Engineer: The target is bacterial sirohydrochlorin cobaltochelatase: MKDAMLVMVHGSPRPIANTDMFAVVDVVRERGVYPIVEVGFMECNEPSIPQAIDRCVEQGAQRVIAVPYFLHTGMHVTDDLPNLLDQAQAQYPEVQFLMGDYLGHDPLLADVILERAKQVEA

The starting minibinder is: SELERELAEELGNIGRALERFERSLAGAQAAPLSGEAREAAVRNVIAQHTNYLQILIRHYRERLEEYLAQ

Structure prediction before any mutation:
């Protein structure tokens, strides 16, 4: 089974705002867990999430694992993203589309916060 | 209370997800596909929506545990 990871991102009218997310995704690619890794944007930037899904399928993905690159819940996470994946599932009925949880309250995020605080201690 | 409001919101999320699942399942069952293709489409819809519902239920349970711990 050929897996794709899709990172779903809000997007920004200021492209530099996406730079750090792309750096994180590059690390994910380097780890080599998924043969296909794509980024899709909800707005402002290309590719859109539907376009990124099309790219995953064009590369032969049989399963797309989509992860919201969001720290907070909201209507995007609870409604918009699931609706987009539902539409993809209807468009490619032979491909599996699964959504992971948003980033939220993972202990790894607490580690990052504490490390950033430590960096400015005198 | 704020936790009660959050529990109600999370239950609403589950309700909307169930409605989406129902619509998607009906769509897959009615699709102009035959035999194995339709069975695979139905299985994929089920897997997609049950996976997401499990995430939402976990969020609800975590919030409920916070509420009960007060």
């Amino acid at each position: 089974m050929k897996d794709a990871m899709l990172v779903m991102v809000h997007g920004s009218p200021r492209p530099i705002a996406n730079t750090d997310m792309f750096a994180v995704v590059d690390v994910v690619r380097e780890r080599g867990v998924y043969p296909i890794v794509e980024v899709g944007f909800m707005e402002c930037n290309e590719p859109s999430i539907p376009q990124a899904i099309d790219r995953c399928v064009e590369q032969g993905a049989q399963r797309v694992i989509a992860v919201p690159y969001f720290l907070h819940t909201g209507m995007h996470v609870t409604d918009d993203l699931p609706n987009l994946l539902d539409q993809a599932q209807a468009q490619y009925p032979e491909v599996q589309f699964l959504m992971g949880d948003y980033l939220g309250h993972d202990p790894l995020l607490a580690d990052v916060i504490l490390e950033r605080a430590k960096q400015v201690e005198a | 209370s704020e936790l009660e409001r959050e529990l109600a919101e999370e239950l609403g999320n589950i309700g909307r997800a169930l409605e989406r699942f129902e619509r998607s399942l009906a769509g897959a069952q009615a699709a102009p596909l035959s035999g194995e293709a339709r069975e695979a489409a139905v299985r994929n819809v089920i897997a997609q929506h049950t996976n997401y519902l499990q995430i939402l239920i976990r969020h609800y349970r975590e919030r409920l545990e916070e509420y009960l711990a007060q």

Analyst: All structures and binding effects discussed here are predicted by computation, not measured.

Engineer: What happens with R20L and N44F in the binder?

Analyst: The variant comes out far behind in the prediction, with no reliable binding pose. In the parent, Arg20 on the first helix hydrogen-bonds to target Asn83, and Asn44 on the second to the backbone of target Pro93. Neither hydrophobic replacement can make those bonds, though their effects cannot be separated.

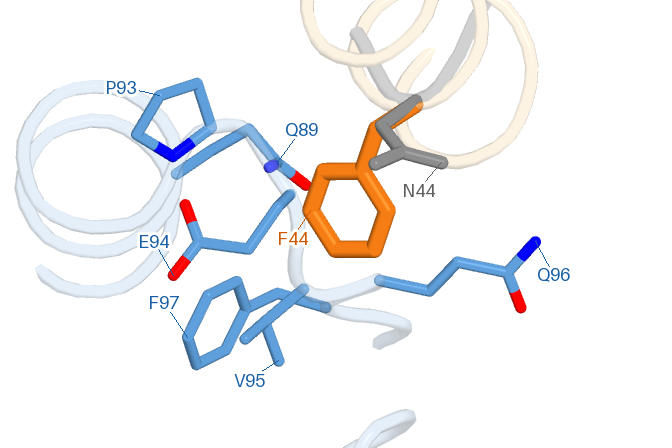
N44F overlaid on the parent's pose near target Pro93 and Gln96, with the old side chain gray, the new one orange and target residues blue. Each close-up shows one of several predicted models, with close polar atoms joined by dashes; the text counts only contacts that most of the models share.

Engineer: And H49P with N51V?

Analyst: That also falls far behind, without a dependable pose. On the second helix, His49 hydrogen-bonds to target Asp86, and Asn51 to the backbone of target Met99. The edits remove both polar side chains, and proline may distort the helix too.

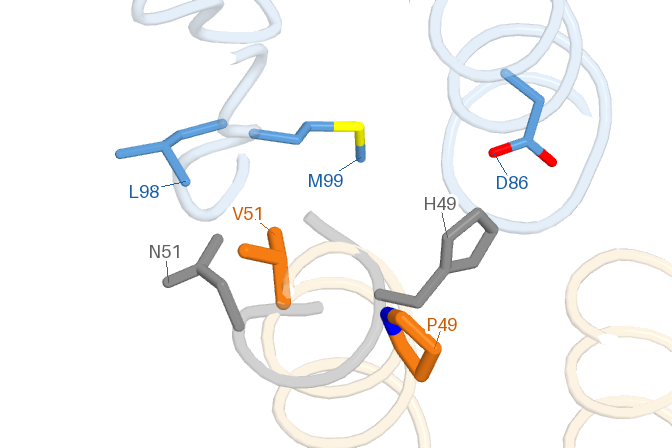
N51V and H49P with target Asp86, Leu98 and Met99.

Engineer: How does A41L fare?

Analyst: It comes out level, so the parent stays. Alanine on the second helix touches target Pro93, and the longer leucine also reaches target Gln89. There seems to be room for bulk, without a clear reward.

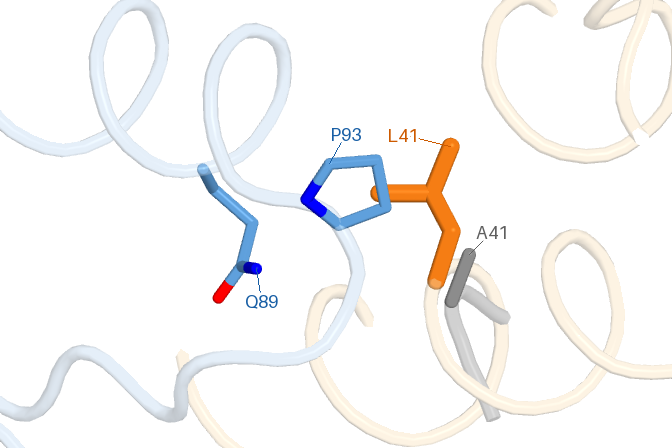
A41L with target Gln89 and Pro93.

Engineer: What about N44R and H59R?

Analyst: The prediction puts them far behind and cannot place the binder reliably. Asn44 holds the backbone of target Pro93, while His59, late in the second helix, hydrogen-bonds to target Asp101 and rests against Tyr102. Arginine may be too long for one or both sites.

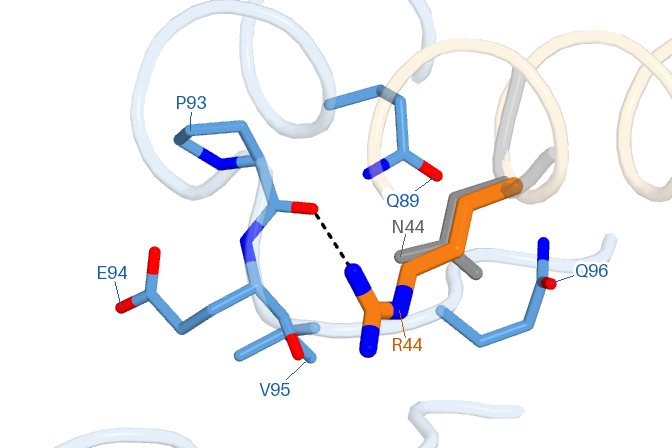
N44R with target Pro93, Val95 and Gln96.

Engineer: What does I55E do?

Analyst: This single edit leaves the variant far behind, with its pose uncertain. Ile55 on the second helix lies against target Gly100 and Asp101. Glutamate would replace that greasy contact with a negative charge beside another, a plausible reason for the loss.

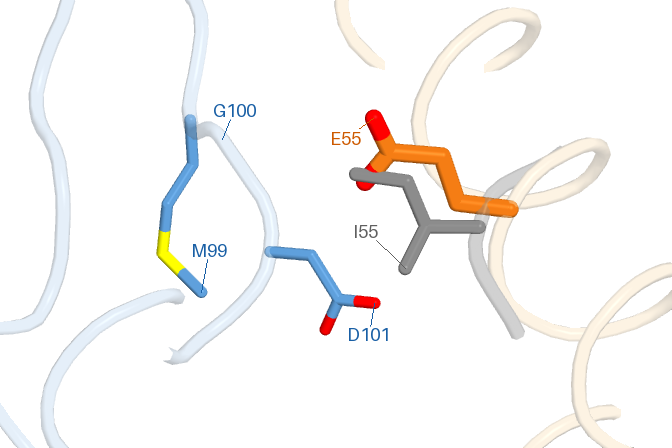
I55E overlaid on the parent's pose near target Met99, Gly100 and Asp101.

Engineer: And N13L?

Analyst: It roughly ties with the parent and is not kept. Either side chain at this first-helix position touches target Thr78. Elsewhere, binder Arg20 loses contact with target Pro82, and binder Tyr52 loses its bond to the backbone of target Val77.

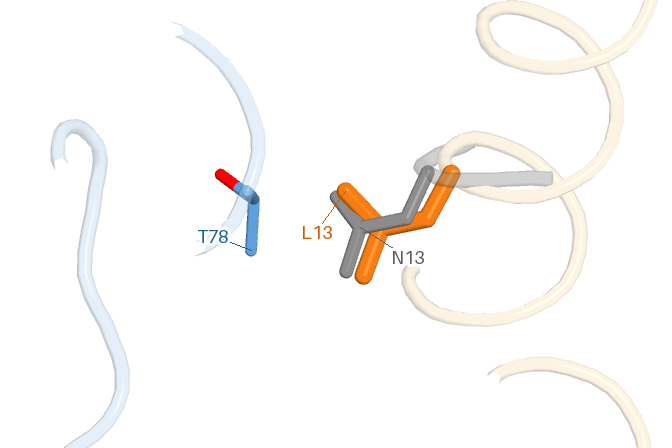
N13L with target Thr78.

Engineer: How about R20P?

Analyst: It comes out behind. Arginine lies against target Pro82 and Asp86 and bonds to Asn83, whereas proline only grazes Asp86. Binder Asn13 and Arg16 also let go of target Thr78 and Asp79, suggesting that the first helix loosens.

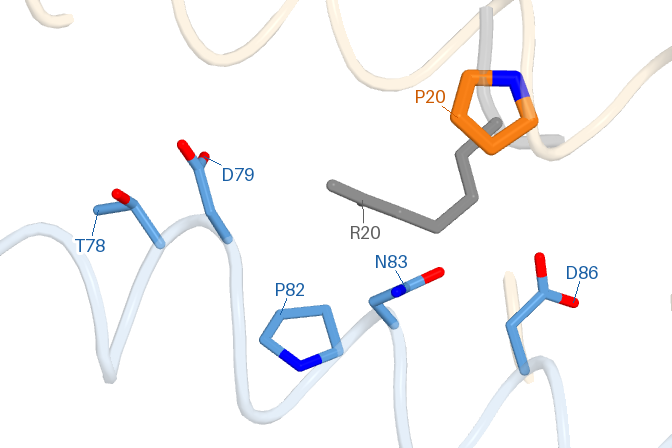
R20P with target Asp79, Pro82, Asn83 and Asp86.

Engineer: Does E62Q change anything?

Analyst: The prediction is about even, and the parent stays. Glu62, near the end of the second helix, hydrogen-bonds to target His105, while glutamine finds no lasting contact. That bond appears dispensable.

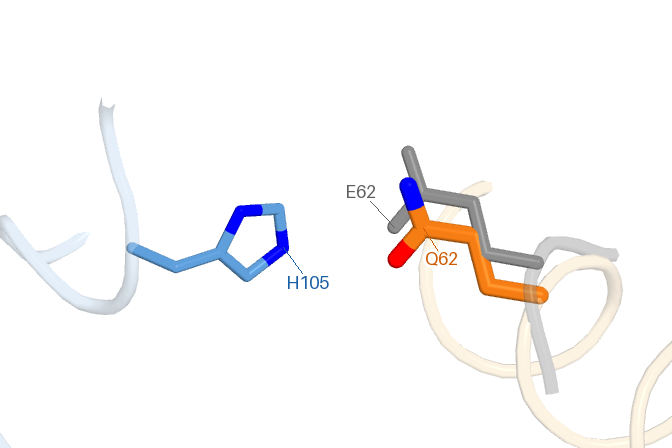
E62Q with target His105.

Engineer: What about R20K?

Analyst: Lysine comes out behind despite keeping the charge. It still bonds to target Asn83 and forms a salt bridge with Asp79, but binder Arg16 loses its own bridge there. The contacts with target Pro82 and Asp86 also go, so arginine's reach and broad, flat tip probably matter.

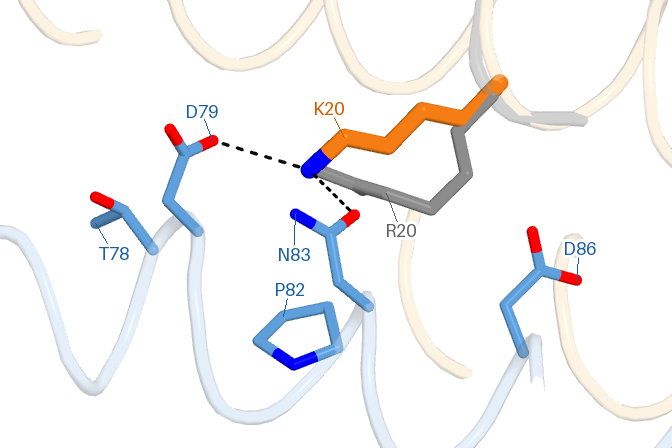
R20K with target Asp79, Pro82, Asn83 and Asp86.

Engineer: What happens with A37R, A41L and Y52R together?

Analyst: This variant comes out ahead and becomes the parent. All three sit on the second helix. Arg37 forms a salt bridge with target Glu94, where alanine had no steady contact, and Leu41 adds contact with target Gln89. Arg52 keeps tyrosine's contacts with target Val77 and Met99 but gives up Thr78 and Pro82. Binder Arg20 now bridges target Asp79 and Asp86, while Arg16 loses its bridge. Positive charge plausibly suits this acidic surface, and A41L alone was neutral, but no edit can be credited individually.

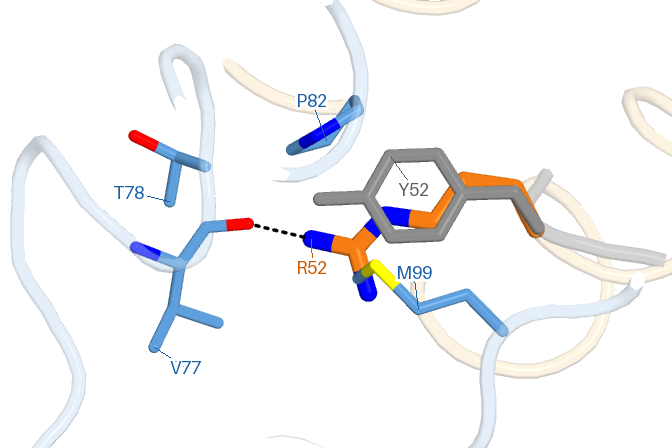
Y52R with target Val77, Thr78, Pro82 and Met99.

Engineer: And R37K on that parent?

Analyst: It comes out level, so arginine stays. Lysine still touches target Glu94 but without the salt bridge, which suggests that this particular bridge is not essential.

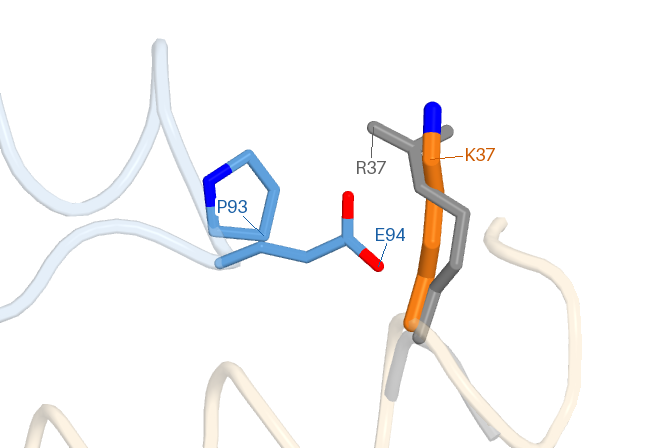
R37K with target Pro93 and Glu94.

Engineer: How does Q48G do?

Analyst: It moves ahead in the prediction and is carried forward. Gln48 on the second helix hydrogen-bonds to target Asp86 and touches Phe97, while glycine only brushes Phe97 and Leu98. Binder Arg52 now leaves target Val77 to lie against Pro82 and form a salt bridge with Asp86, and binder Arg16 regains target Asp79. Glycine usually destabilizes helices, but here the freed space may let Arg52 reach a better partner.

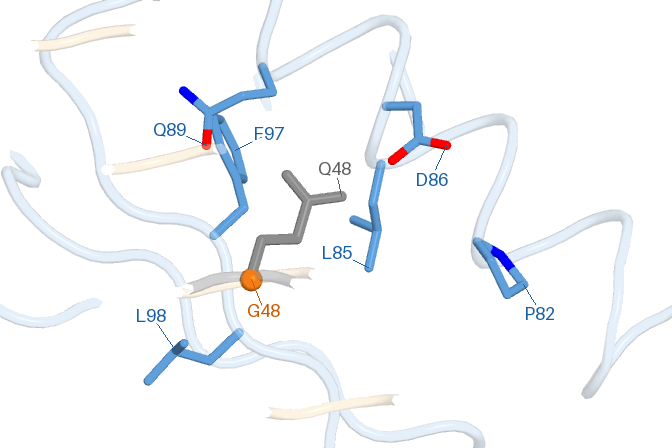
Q48G with target Pro82, Asp86, Phe97 and Leu98.

Engineer: What about N13L with Q54R?

Analyst: The pair comes out ahead and gives the new parent. Leu13 touches target Thr78 as asparagine did, and position 54 on the second helix has no steady target contact before or after. Binder Arg52 gains a hydrogen bond to the backbone of target Pro82. N13L was neutral on an earlier parent, and the edited residues' own contacts do not explain the gain.

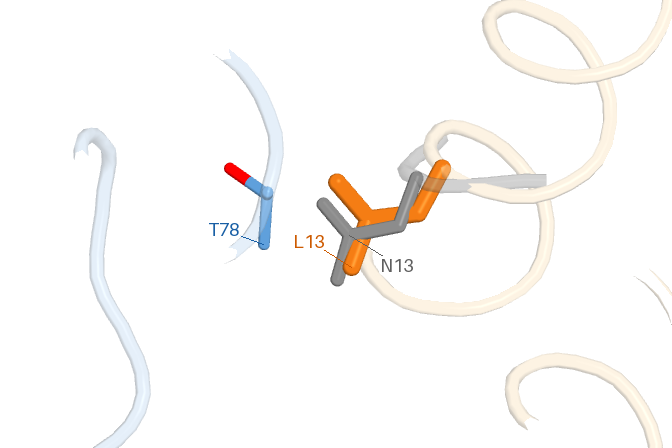
N13L with target Thr78.

Engineer: Then L13I, R52K and I55K?

Analyst: They land far behind, with no trustworthy pose. The edits disturb Leu13 at target Thr78, Arg52 at target Pro82, Asp86 and Met99, and Ile55 at target Gly100 and Asp101. Any could be responsible, but both charged replacements of Ile55 accompany large losses, hinting that it needs to be hydrophobic.

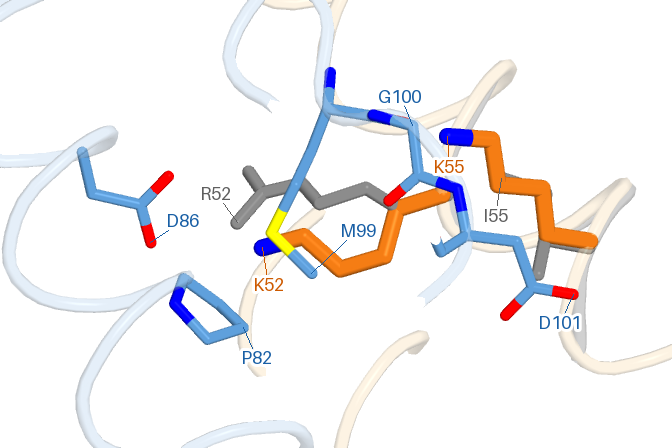
R52K and I55K overlaid on the parent's pose near target Pro82, Asp86, Met99, Gly100 and Asp101.

Engineer: And N44R, R52M and H59Q?

Analyst: Far behind is the prediction here too, and the pose is unresolved. Asn44 bonds to the backbone of target Pro93 and Val95, a fit that arginine may not reproduce. Methionine cannot make Arg52's salt bridge with target Asp86, and glutamine lacks the ring that His59 sets against target Tyr102. The blame cannot be divided.

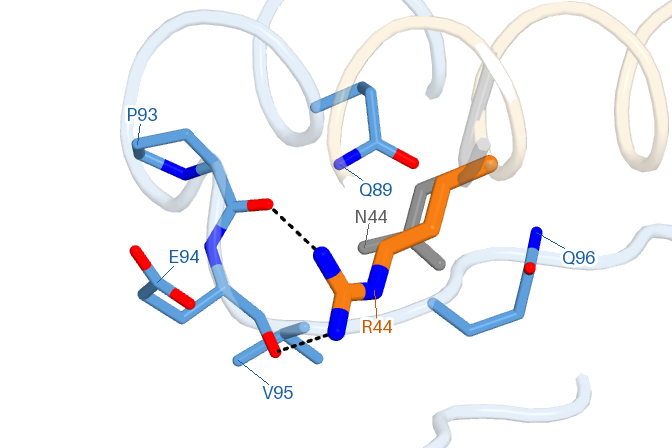
N44R with target Pro93, Val95 and Gln96.

Engineer: What do L13H, H59R and E62L do?

Analyst: The variant comes out behind. His13 meets target Thr78 more faintly than leucine, and Leu62 drops an already marginal contact with target His105. Arg59 trades histidine's hydrogen bond to target Asp101 for a salt bridge and still touches Tyr102. Binder Arg52, however, loses target Met99 and its backbone bond to Pro82. A new salt bridge evidently does not guarantee a better design.

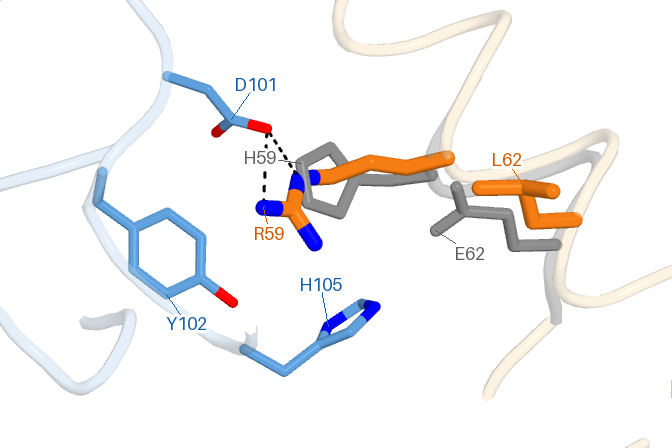
H59R and E62L with target Asp101, Tyr102 and His105.

Engineer: How about R20V?

Analyst: Valine falls behind the parent. It only skims target Asp86, giving up arginine's bridges to Asp79 and Asp86, its bond to Asn83 and its contact with Pro82. Binder Asn51 and Arg52 also lose contact with target Leu98 and Met99, so Arg20 may help seat the second helix as well.

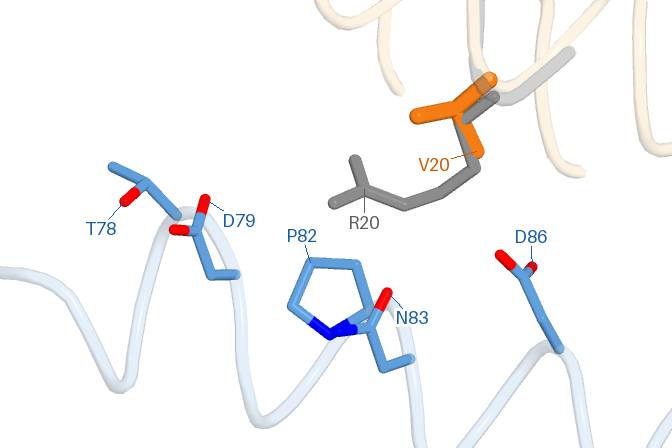
R20V with target Asp79, Pro82, Asn83 and Asp86.

Engineer: Which design is best overall?

Analyst: The parent carrying N13L, A37R, A41L, Q48G, Y52R and Q54R comes out far ahead of the start, with a confidently predicted interface: SELERELAEELGLIGRALERFERSLAGAQAAPLSGERREALVRNVIAGHTNRLRILIRHYRERLEEYLAQ

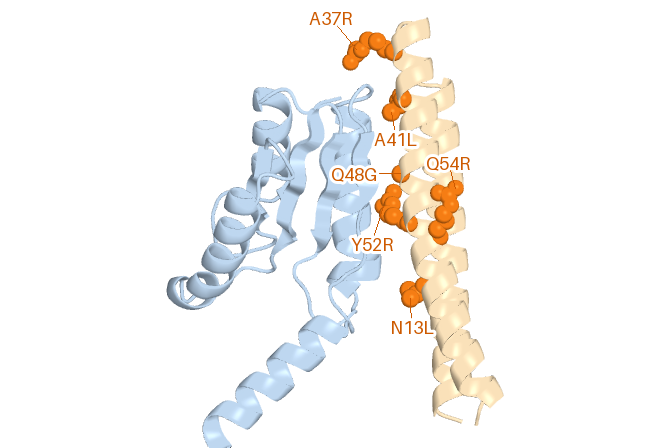
The final complex, with the target pale blue, the binder pale orange and side chains that differ from the start as orange spheres.

Engineer: What does this target want from a binder?

Analyst: The predictions favor arginines facing the target's acidic helical surface, with binder Arg16 at Asp79, Arg20 spanning Asp79 to Asp86, and Arg52 at Pro82 and Asp86. Arg20 has the firmest support, since even lysine falls short. Alongside Arg52, glycine at binder position 48 is preferred to glutamine.

They also favor hydrophobic Ile55 against target Gly100 and Asp101. Binder Asn44 and Asn51 offer compact amides to the target backbone, while His49 and His59 bond to target Asp86 and Asp101. These four look worth keeping, though they change only in combination with other edits. Binder positions 13, 37, 41 and 62 tolerate some substitution.

The predictions argue against replacing Arg20, putting charge at position 55, introducing proline into the contacting helices, or enlarging Asn44.